Substitutions in a nanobody designed against PTRHD1

A phenylalanine, with a proline beside it and a tryptophan close by, sits in a loop of the putative peptidyl-tRNA hydrolase PTRHD1. That loop and a second stretch bearing glutamates formed the site for the nanobody described here. All structures and binding effects in this account came from computed predictions, and none was measured.

Target sequence: MHRGVGPAFRVVRKMAASGAEPQVLVQYLVLRKDLSQAPFSWPAGALVAQACHAATAALHTHRDHPHTAAYLQELGRMRKVVLEAPDETTLKELAETLQQKNIDHMLWLEQPENIATCIALRPYPKEEVGQYLKKFRLFK

Starting nanobody: EVQLVESGGGVVQPGGSLRLSCVASRIDYKLYIIAWYRQTPGNQRDWLATIYSKIGPGYADSVKGRFTVSRDNAKNTVYLQMNSLRPEDTALYYCRDLTDDYWGQGTLVTVSS

Structure prediction before any mutation:
């Protein structure tokens, strides 16, 4: 009971297939896990302060970037992801990689000790920076 | 180029006290984050305590309440006050700079009758 089908024209309605992901802006941070462990044994508040310093510095330094402006336009919808690095060497190696790839970031140097504690990127779409961050797991 | 120097070790009876000192070989090298360790023959160095510039010190469970770490910034010196000493506290005691990972040569503490 099939009728023949003339030339079929299939319209792909790409507006809906703009299931193109909404561009979600995330501020990524990488915080040293070893600071919470012996021999450093920093309390949680000190670690949180490091992340806050780095994040604030990154947002302020890059405040004129369109991604930062968009990220800050809806303050109740800001997204941050905090990843962990095992030590200062790993953190500094990441900072060097981000610099070489022109990824905007701040490496926080805690004074007076002058030790690196945290990296914060400015807000980015996940896909733009994920390749540089994929080896780091969530800070627990 | 920088060496840490511990001092204040010696022989003491059980229940006694000693205060160890840690200084840098260069007077211009500031001691910001200093950890104390001890080592008995044939064993790894054990972490005891760490003192920082801005936050309170941390202690290993084995020495909490008996050992106190402190600093005198004017003298650029870090101290380990050891009270209620026990024979098992007999060890070589080291300070370590966590900023640049320098160690001292150690000072011997012997707790015996």
């Amino acid at each position: 009971m099939h009728r023949g089908v003339g030339p079929a024209f299939r319209v792909v309605r790409k507006m809906a297939a703009s299931g193109a992901e909404p561009q979600v802006l995330v501020q990524y941070l990488v915080l040293r896990k070893d600071l919470s462990q012996a021999p450093f044994s920093w309390p949680a508040g000190a670690l949180v302060a490091q992340a806050c310093h780095a994040a604030t510095a990154a947002l302020h330094t890059h405040r004129d970037h369109p991604h930062t402006a968009a990220y800050l336009q809806e303050l109740g919808r800001m997204r941050k992801v905090v990843l962990e690095a095992p030590d200062e060497t790993t953190l500094k190696e990441l900072a060097e990689t981000l610099q070489q790839k022109n990824i905007d970031h701040m490496l926080w140097l805690e004074q007076p000790e002058n030790i690196a504690t945290c990296i914060a990127l400015r807000p980015y779409p996940k896909e733009e920076v994920g390749q540089y961050l994929k080896k780091f797991r969530l800070f627990k | 180029e920088v060496q840490l120097v511990e001092s204040g070790g010696g022989v003491v009876q059980p229940g006694g006290s000693l205060r160890l000192s840690c200084v840098a070989s260069r007077i211009d090298y500031k001691l910001y984050i200093i950890a104390w360790y001890r080592q008995t023959p044939g064993n790894q160095r054990d972490w005891l305590a760490t003192i920082y510039s801005k936050i309170g010190p941390g202690y290993a469970d084995s020495v909490k309440g008996r050992f106190t770490v402190s600093r005198d910034n004017a003298k650029n010196t870090v101290y380990l006050q050891m009270n209620s000493l026990r024979p098992e506290d007999t060890a070589l005691y080291y300070c370590r700079d966590l900023t640049d990972d320098y160690w001292g040569q150690g000072t011997l503490v012997t707790v015996s009758s």

Numbering runs sequentially along each chain and follows no antibody scheme. Each variant was made from, and compared with, the best design so far, called the template.

The first variant was Y32D/Y52F. In CDR1, Y32 lay against target P112 and E113. In CDR2, Y52 rested on target F40 and W42 and hydrogen-bonded to the F40 backbone. Predicted affinity fell steeply, and the variant could not be placed reliably on the target. D32 may have been repelled by target E113, and F52 lacked the tyrosine hydroxyl, but the two effects could not be separated.

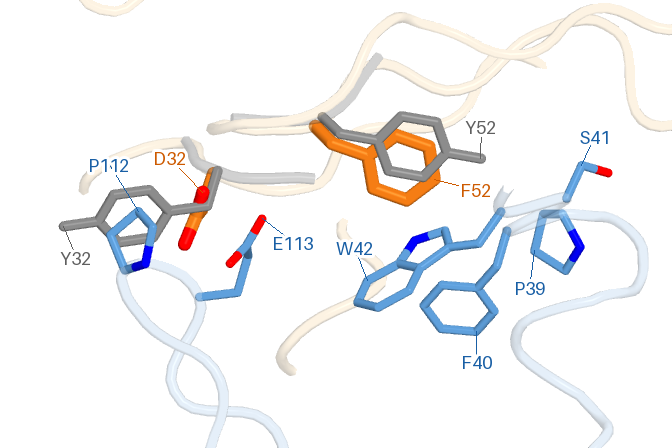
Y32D/Y52F is shown near target F40, W42, P112 and E113, with old side chains gray, new ones orange and target residues blue. Each close-up shows one of several predicted models, with close polar atoms joined by dashes; the description keeps to bonds found in a majority of the models.

I55L/T99A changed a CDR2 isoleucine that touched target W42 and A46, and a CDR3 threonine that grazed target E113 and I115. This was a better predicted binder and became the template. L55 lay against target W42, A99 stayed at the fringe of the site, and binder I33 gained contact with target F40. Leucine branches farther from the backbone than isoleucine, so the nonpolar surfaces may have fitted more closely, although either substitution could have been responsible.

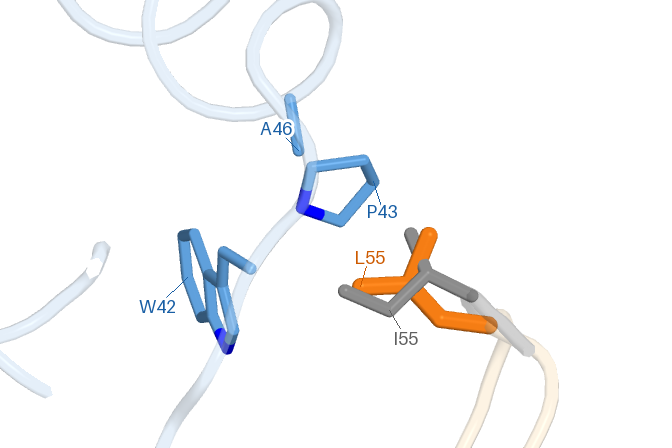
I55L is shown with target W42, P43 and A46.

S53V/G58A altered CDR2, where S53 touched target P112 and G58 had no lasting contact. Predicted affinity rose, and both substitutions were carried forward. V53 kept the proline contact, and A58 brushed target S41. Valine offers a proline ring more nonpolar surface than serine does, while alanine restricts a backbone that glycine leaves flexible. Either or both may have helped.

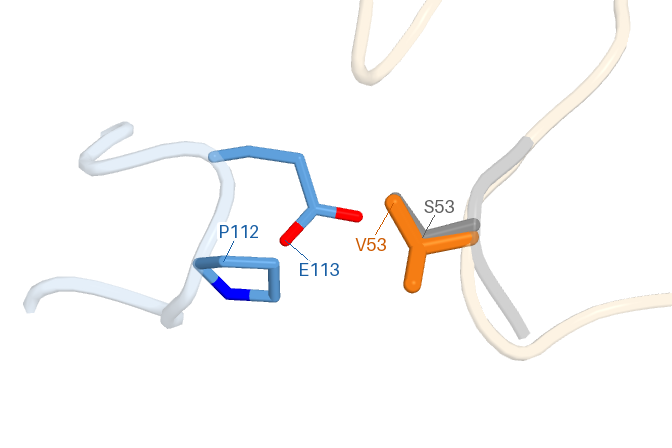
S53V is shown with target P112 and E113.

I33N put a polar amide in place of a CDR1 isoleucine that rested on target F40 and E113. The result was a much poorer predicted binder. N33 hydrogen-bonded to target E113, and binder Y52 gained a bond to the target S41 backbone, but position 33 no longer lay against F40. The nonpolar contact was probably worth more, since a new hydrogen bond often merely replaces one made with water.

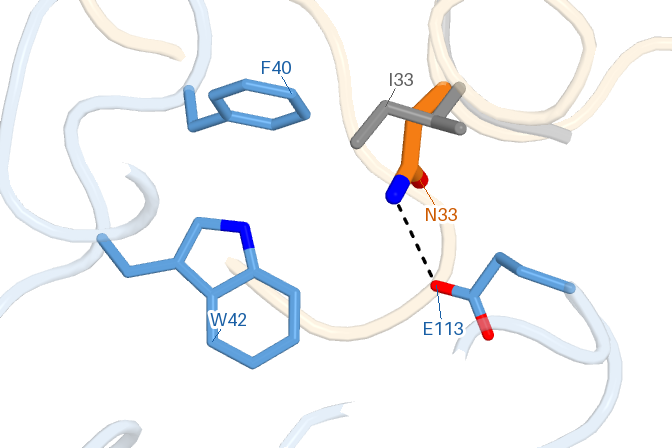
I33N is shown with target F40, W42 and E113.

T50W/L98E involved residues that both met target P39. T50 in CDR2 hydrogen-bonded to its backbone, while L98 in CDR3 lay against it and the neighbouring F40. Predicted affinity fell sharply, and no dependable binding arrangement emerged. Tryptophan may have been too large for the threonine's place, and glutamate would have brought a charge against nonpolar rings.

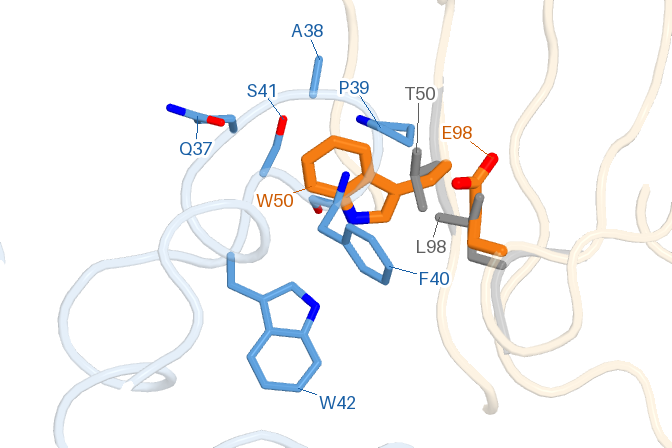
T50W/L98E is overlaid on the template's pose near target A38, P39, F40 and W42.

T50L/Y52D replaced the side chains that hydrogen-bonded to the backbone of target P39 and F40, including the ring that leaned on target W42. This variant was a far poorer predicted binder, with an uncertain position on the target. A leucine side chain cannot form hydrogen bonds, and aspartate is short and normally cannot donate one, so the hold on the loop's backbone may have been lost at either position.

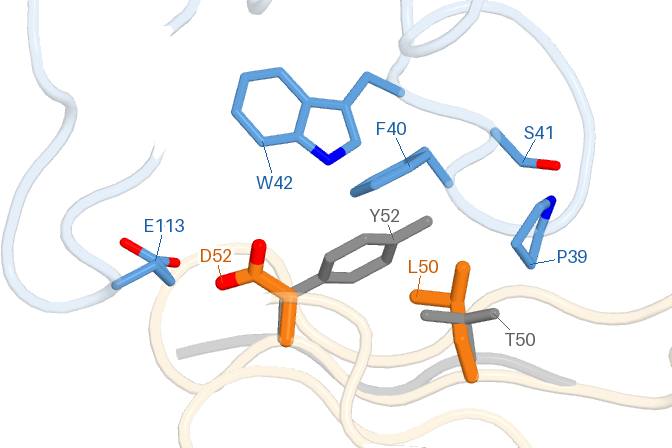
T50L/Y52D is overlaid on the template's pose near target P39, F40, S41 and W42.

T50K changed only the threonine bonded to the target P39 backbone. A large fall in predicted affinity followed, and the complex could not be modelled with confidence. Lysine can donate hydrogen bonds, but its charged group sits at the end of a long chain. Taken with the tryptophan and leucine variants, this suggested that position 50 suited a short polar residue.

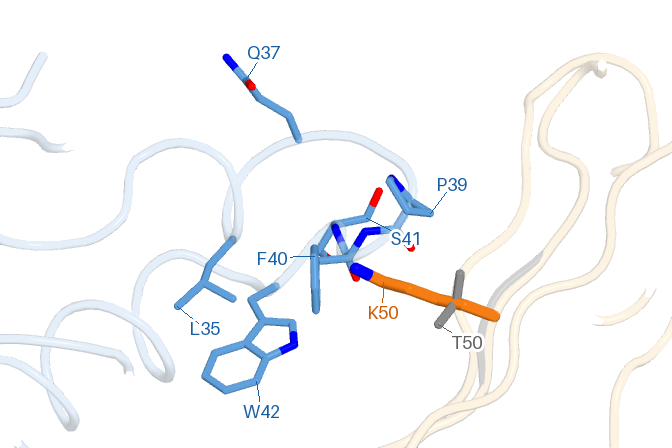
T50K is overlaid on the template's pose near target Q37, P39, F40 and S41.

L98F exchanged the leucine lying on target P39 and F40 for an aromatic residue. It made a much poorer predicted binder, for which no reliable placement was found. Nonpolar character was apparently insufficient here. A rigid, flat ring may not have fitted where the smaller, branched leucine did.

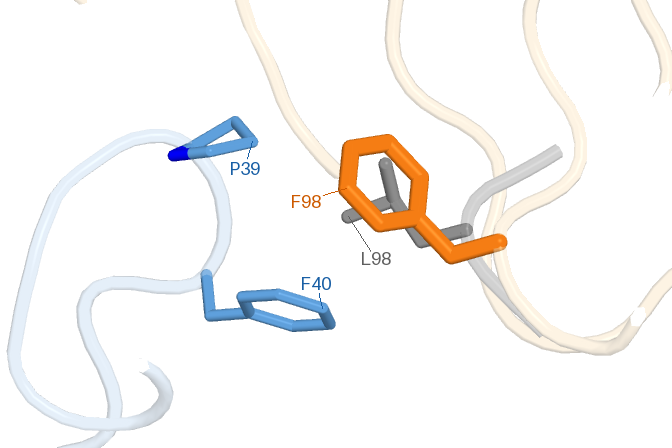
L98F is shown with target P39 and F40.

L98G/A99M removed that same leucine side chain and lengthened the adjacent alanine, which only skimmed target E88, E113 and I115. Predicted affinity fell a long way. M99 settled against target E113 and I115, but G98 scarcely reached target P39 and F40. Nearby contacts shifted too: binder Y37 and W47 lost target P39, while binder A35 gained it, and binder W47 and Y52 picked up target S41. Removing leucine may have left a hollow that disturbed the seating of the loop, although a cost from methionine could not be excluded.

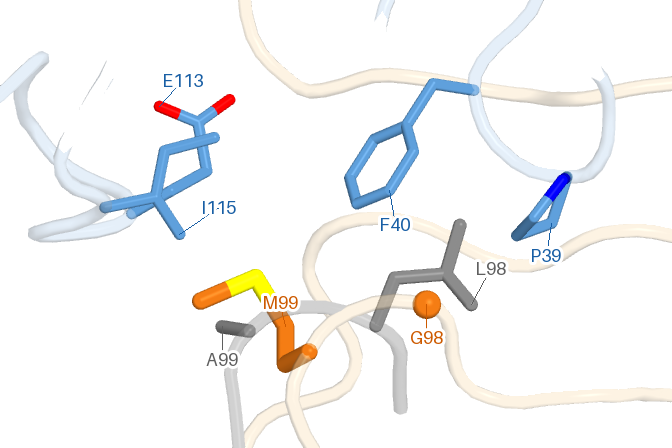
L98G/A99M is shown with target P39, F40, E113 and I115.

Y32W/A58H enlarged both the tyrosine resting on target P112 and E113 and the alanine brushing target S41. The pair gave a poorer predicted binder. W32 kept the tyrosine's partners, and H58 lay against target S41 and hydrogen-bonded to its backbone. These contacts did not explain the fall, a reminder that a busier interface is not necessarily a better one.

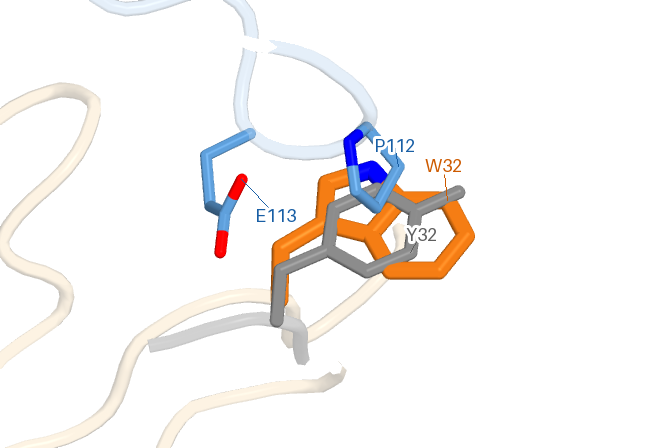
Y32W is shown with target P112 and E113.

V53H introduced an imidazole ring where valine touched target P112. Predicted affinity was essentially unchanged, and the template kept valine. H53 touched the same proline, suggesting that quite different side chains could supply this contact.

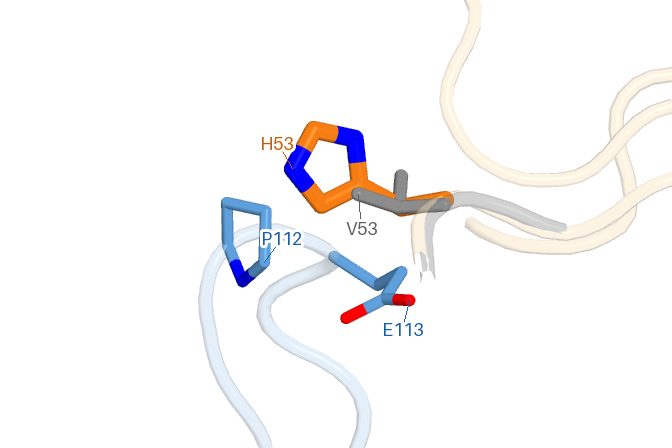
V53H is shown with target P112 and E113.

R96G removed a CDR3 arginine that made only glancing contact with target P39. Predicted affinity fell. G96 had no persistent target contact, and binder I33 lost target F40 while gaining target I115. The arginine may have acted indirectly by supporting the shape of the binding surface. As with I33N, a poorer prediction accompanied the loss of contact between binder position 33 and target F40.

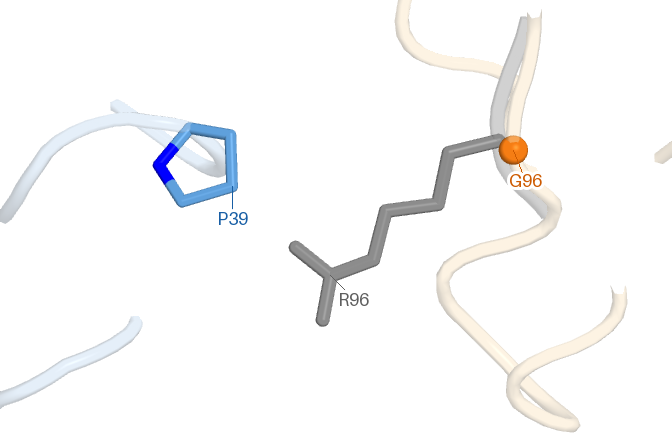
R96G is shown with target P39.

K54I/A99E changed the peripheral alanine along with a CDR2 lysine that formed a salt bridge with target E110 and a hydrogen bond to the target Q111 backbone. The variant was a far poorer predicted binder. I54 lay on target P112 and made neither polar interaction, while E99 lightly touched target E88, E113, N114 and I115. Binder W47 gained a bond to the target P39 backbone. Removing a positive charge and adding a negative one probably suited this acidic patch badly, though the share of each was unknown.

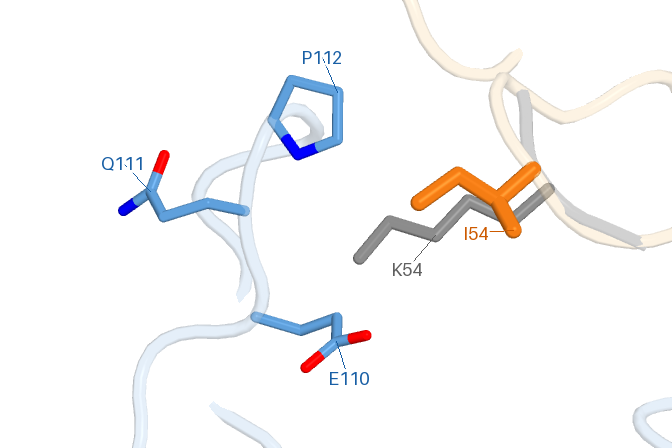
K54I is shown with target E110, Q111 and P112.

A58D placed a carboxylate where alanine just reached target S41. Predicted affinity fell heavily, leaving no trustworthy model of the complex. Aspartate may have had to shed water close to the loop's backbone oxygens without finding a favourable partner. A light contact evidently did not make this position free to vary.

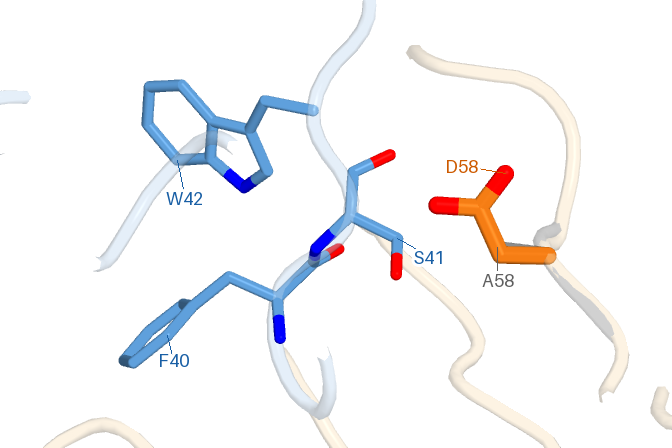
A58D is overlaid on the template's pose near target F40, S41 and W42.

Y52R replaced the tyrosine that rested on target F40 and W42 and bonded to the F40 backbone. Predicted affinity rose, and this variant became the template. R52 gave up the ring's nonpolar contacts but hydrogen-bonded to the backbones of target F40 and S41. Binder V53 gained contact with target E113, and binder L55 gained target P43 while losing A46. Arginine's long reach and donor-rich tip probably suited the loop's carbonyl oxygens, which neither the phenylalanine nor the aspartate tried earlier could have bonded to.

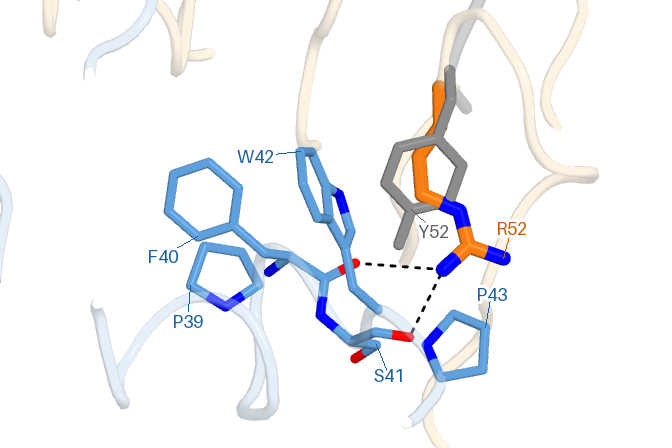
Y52R is shown with target P39, F40, S41, W42 and P43.

The best design overall carried Y52R/S53V/I55L/G58A/T99A. It was a far better predicted binder than the starting nanobody, and its interface was modelled with confidence.

Final nanobody: EVQLVESGGGVVQPGGSLRLSCVASRIDYKLYIIAWYRQTPGNQRDWLATIRVKLGPAYADSVKGRFTVSRDNAKNTVYLQMNSLRPEDTALYYCRDLADDYWGQGTLVTVSS

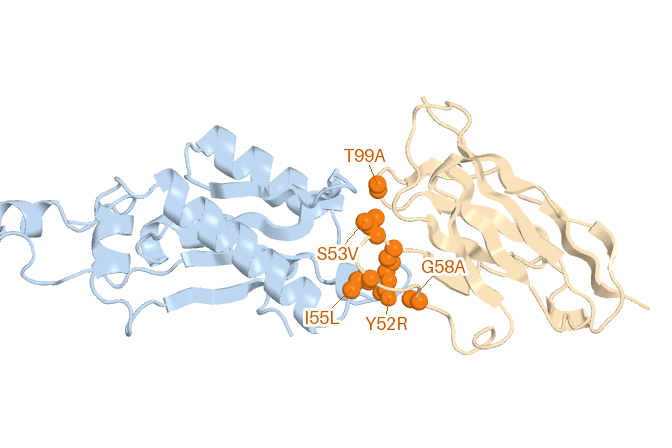
The final complex is shown with the target pale blue, the binder pale orange and the side chains that differ from the start as orange spheres.

At the target loop from A38 to P43, the predictions favoured backbone hydrogen bonds surrounded by well-fitted nonpolar side chains. On the binder, that meant a small polar threonine at 50 and a long donor, arginine, at 52. Around them, I33 and L98 covered target F40, framework W47 lay on target A38 and P39, and L55 met target W42 and P43. At the acidic stretch from target E110 to E113, the favoured binder kept a positive lysine at 54 and had Y32 and V53 against target P112, with histidine an equal alternative at 53. It also kept R96 and had alanines at 58 and 99, although neither alanine was introduced alone.

Single substitutions argued against asparagine at binder position 33, lysine at 50, aspartate at 58, glycine at 96 and phenylalanine at 98. Paired substitutions suggested, less firmly, avoiding acidic residues near the target's glutamates, bulky replacements for T50, and the removal of K54 or L98.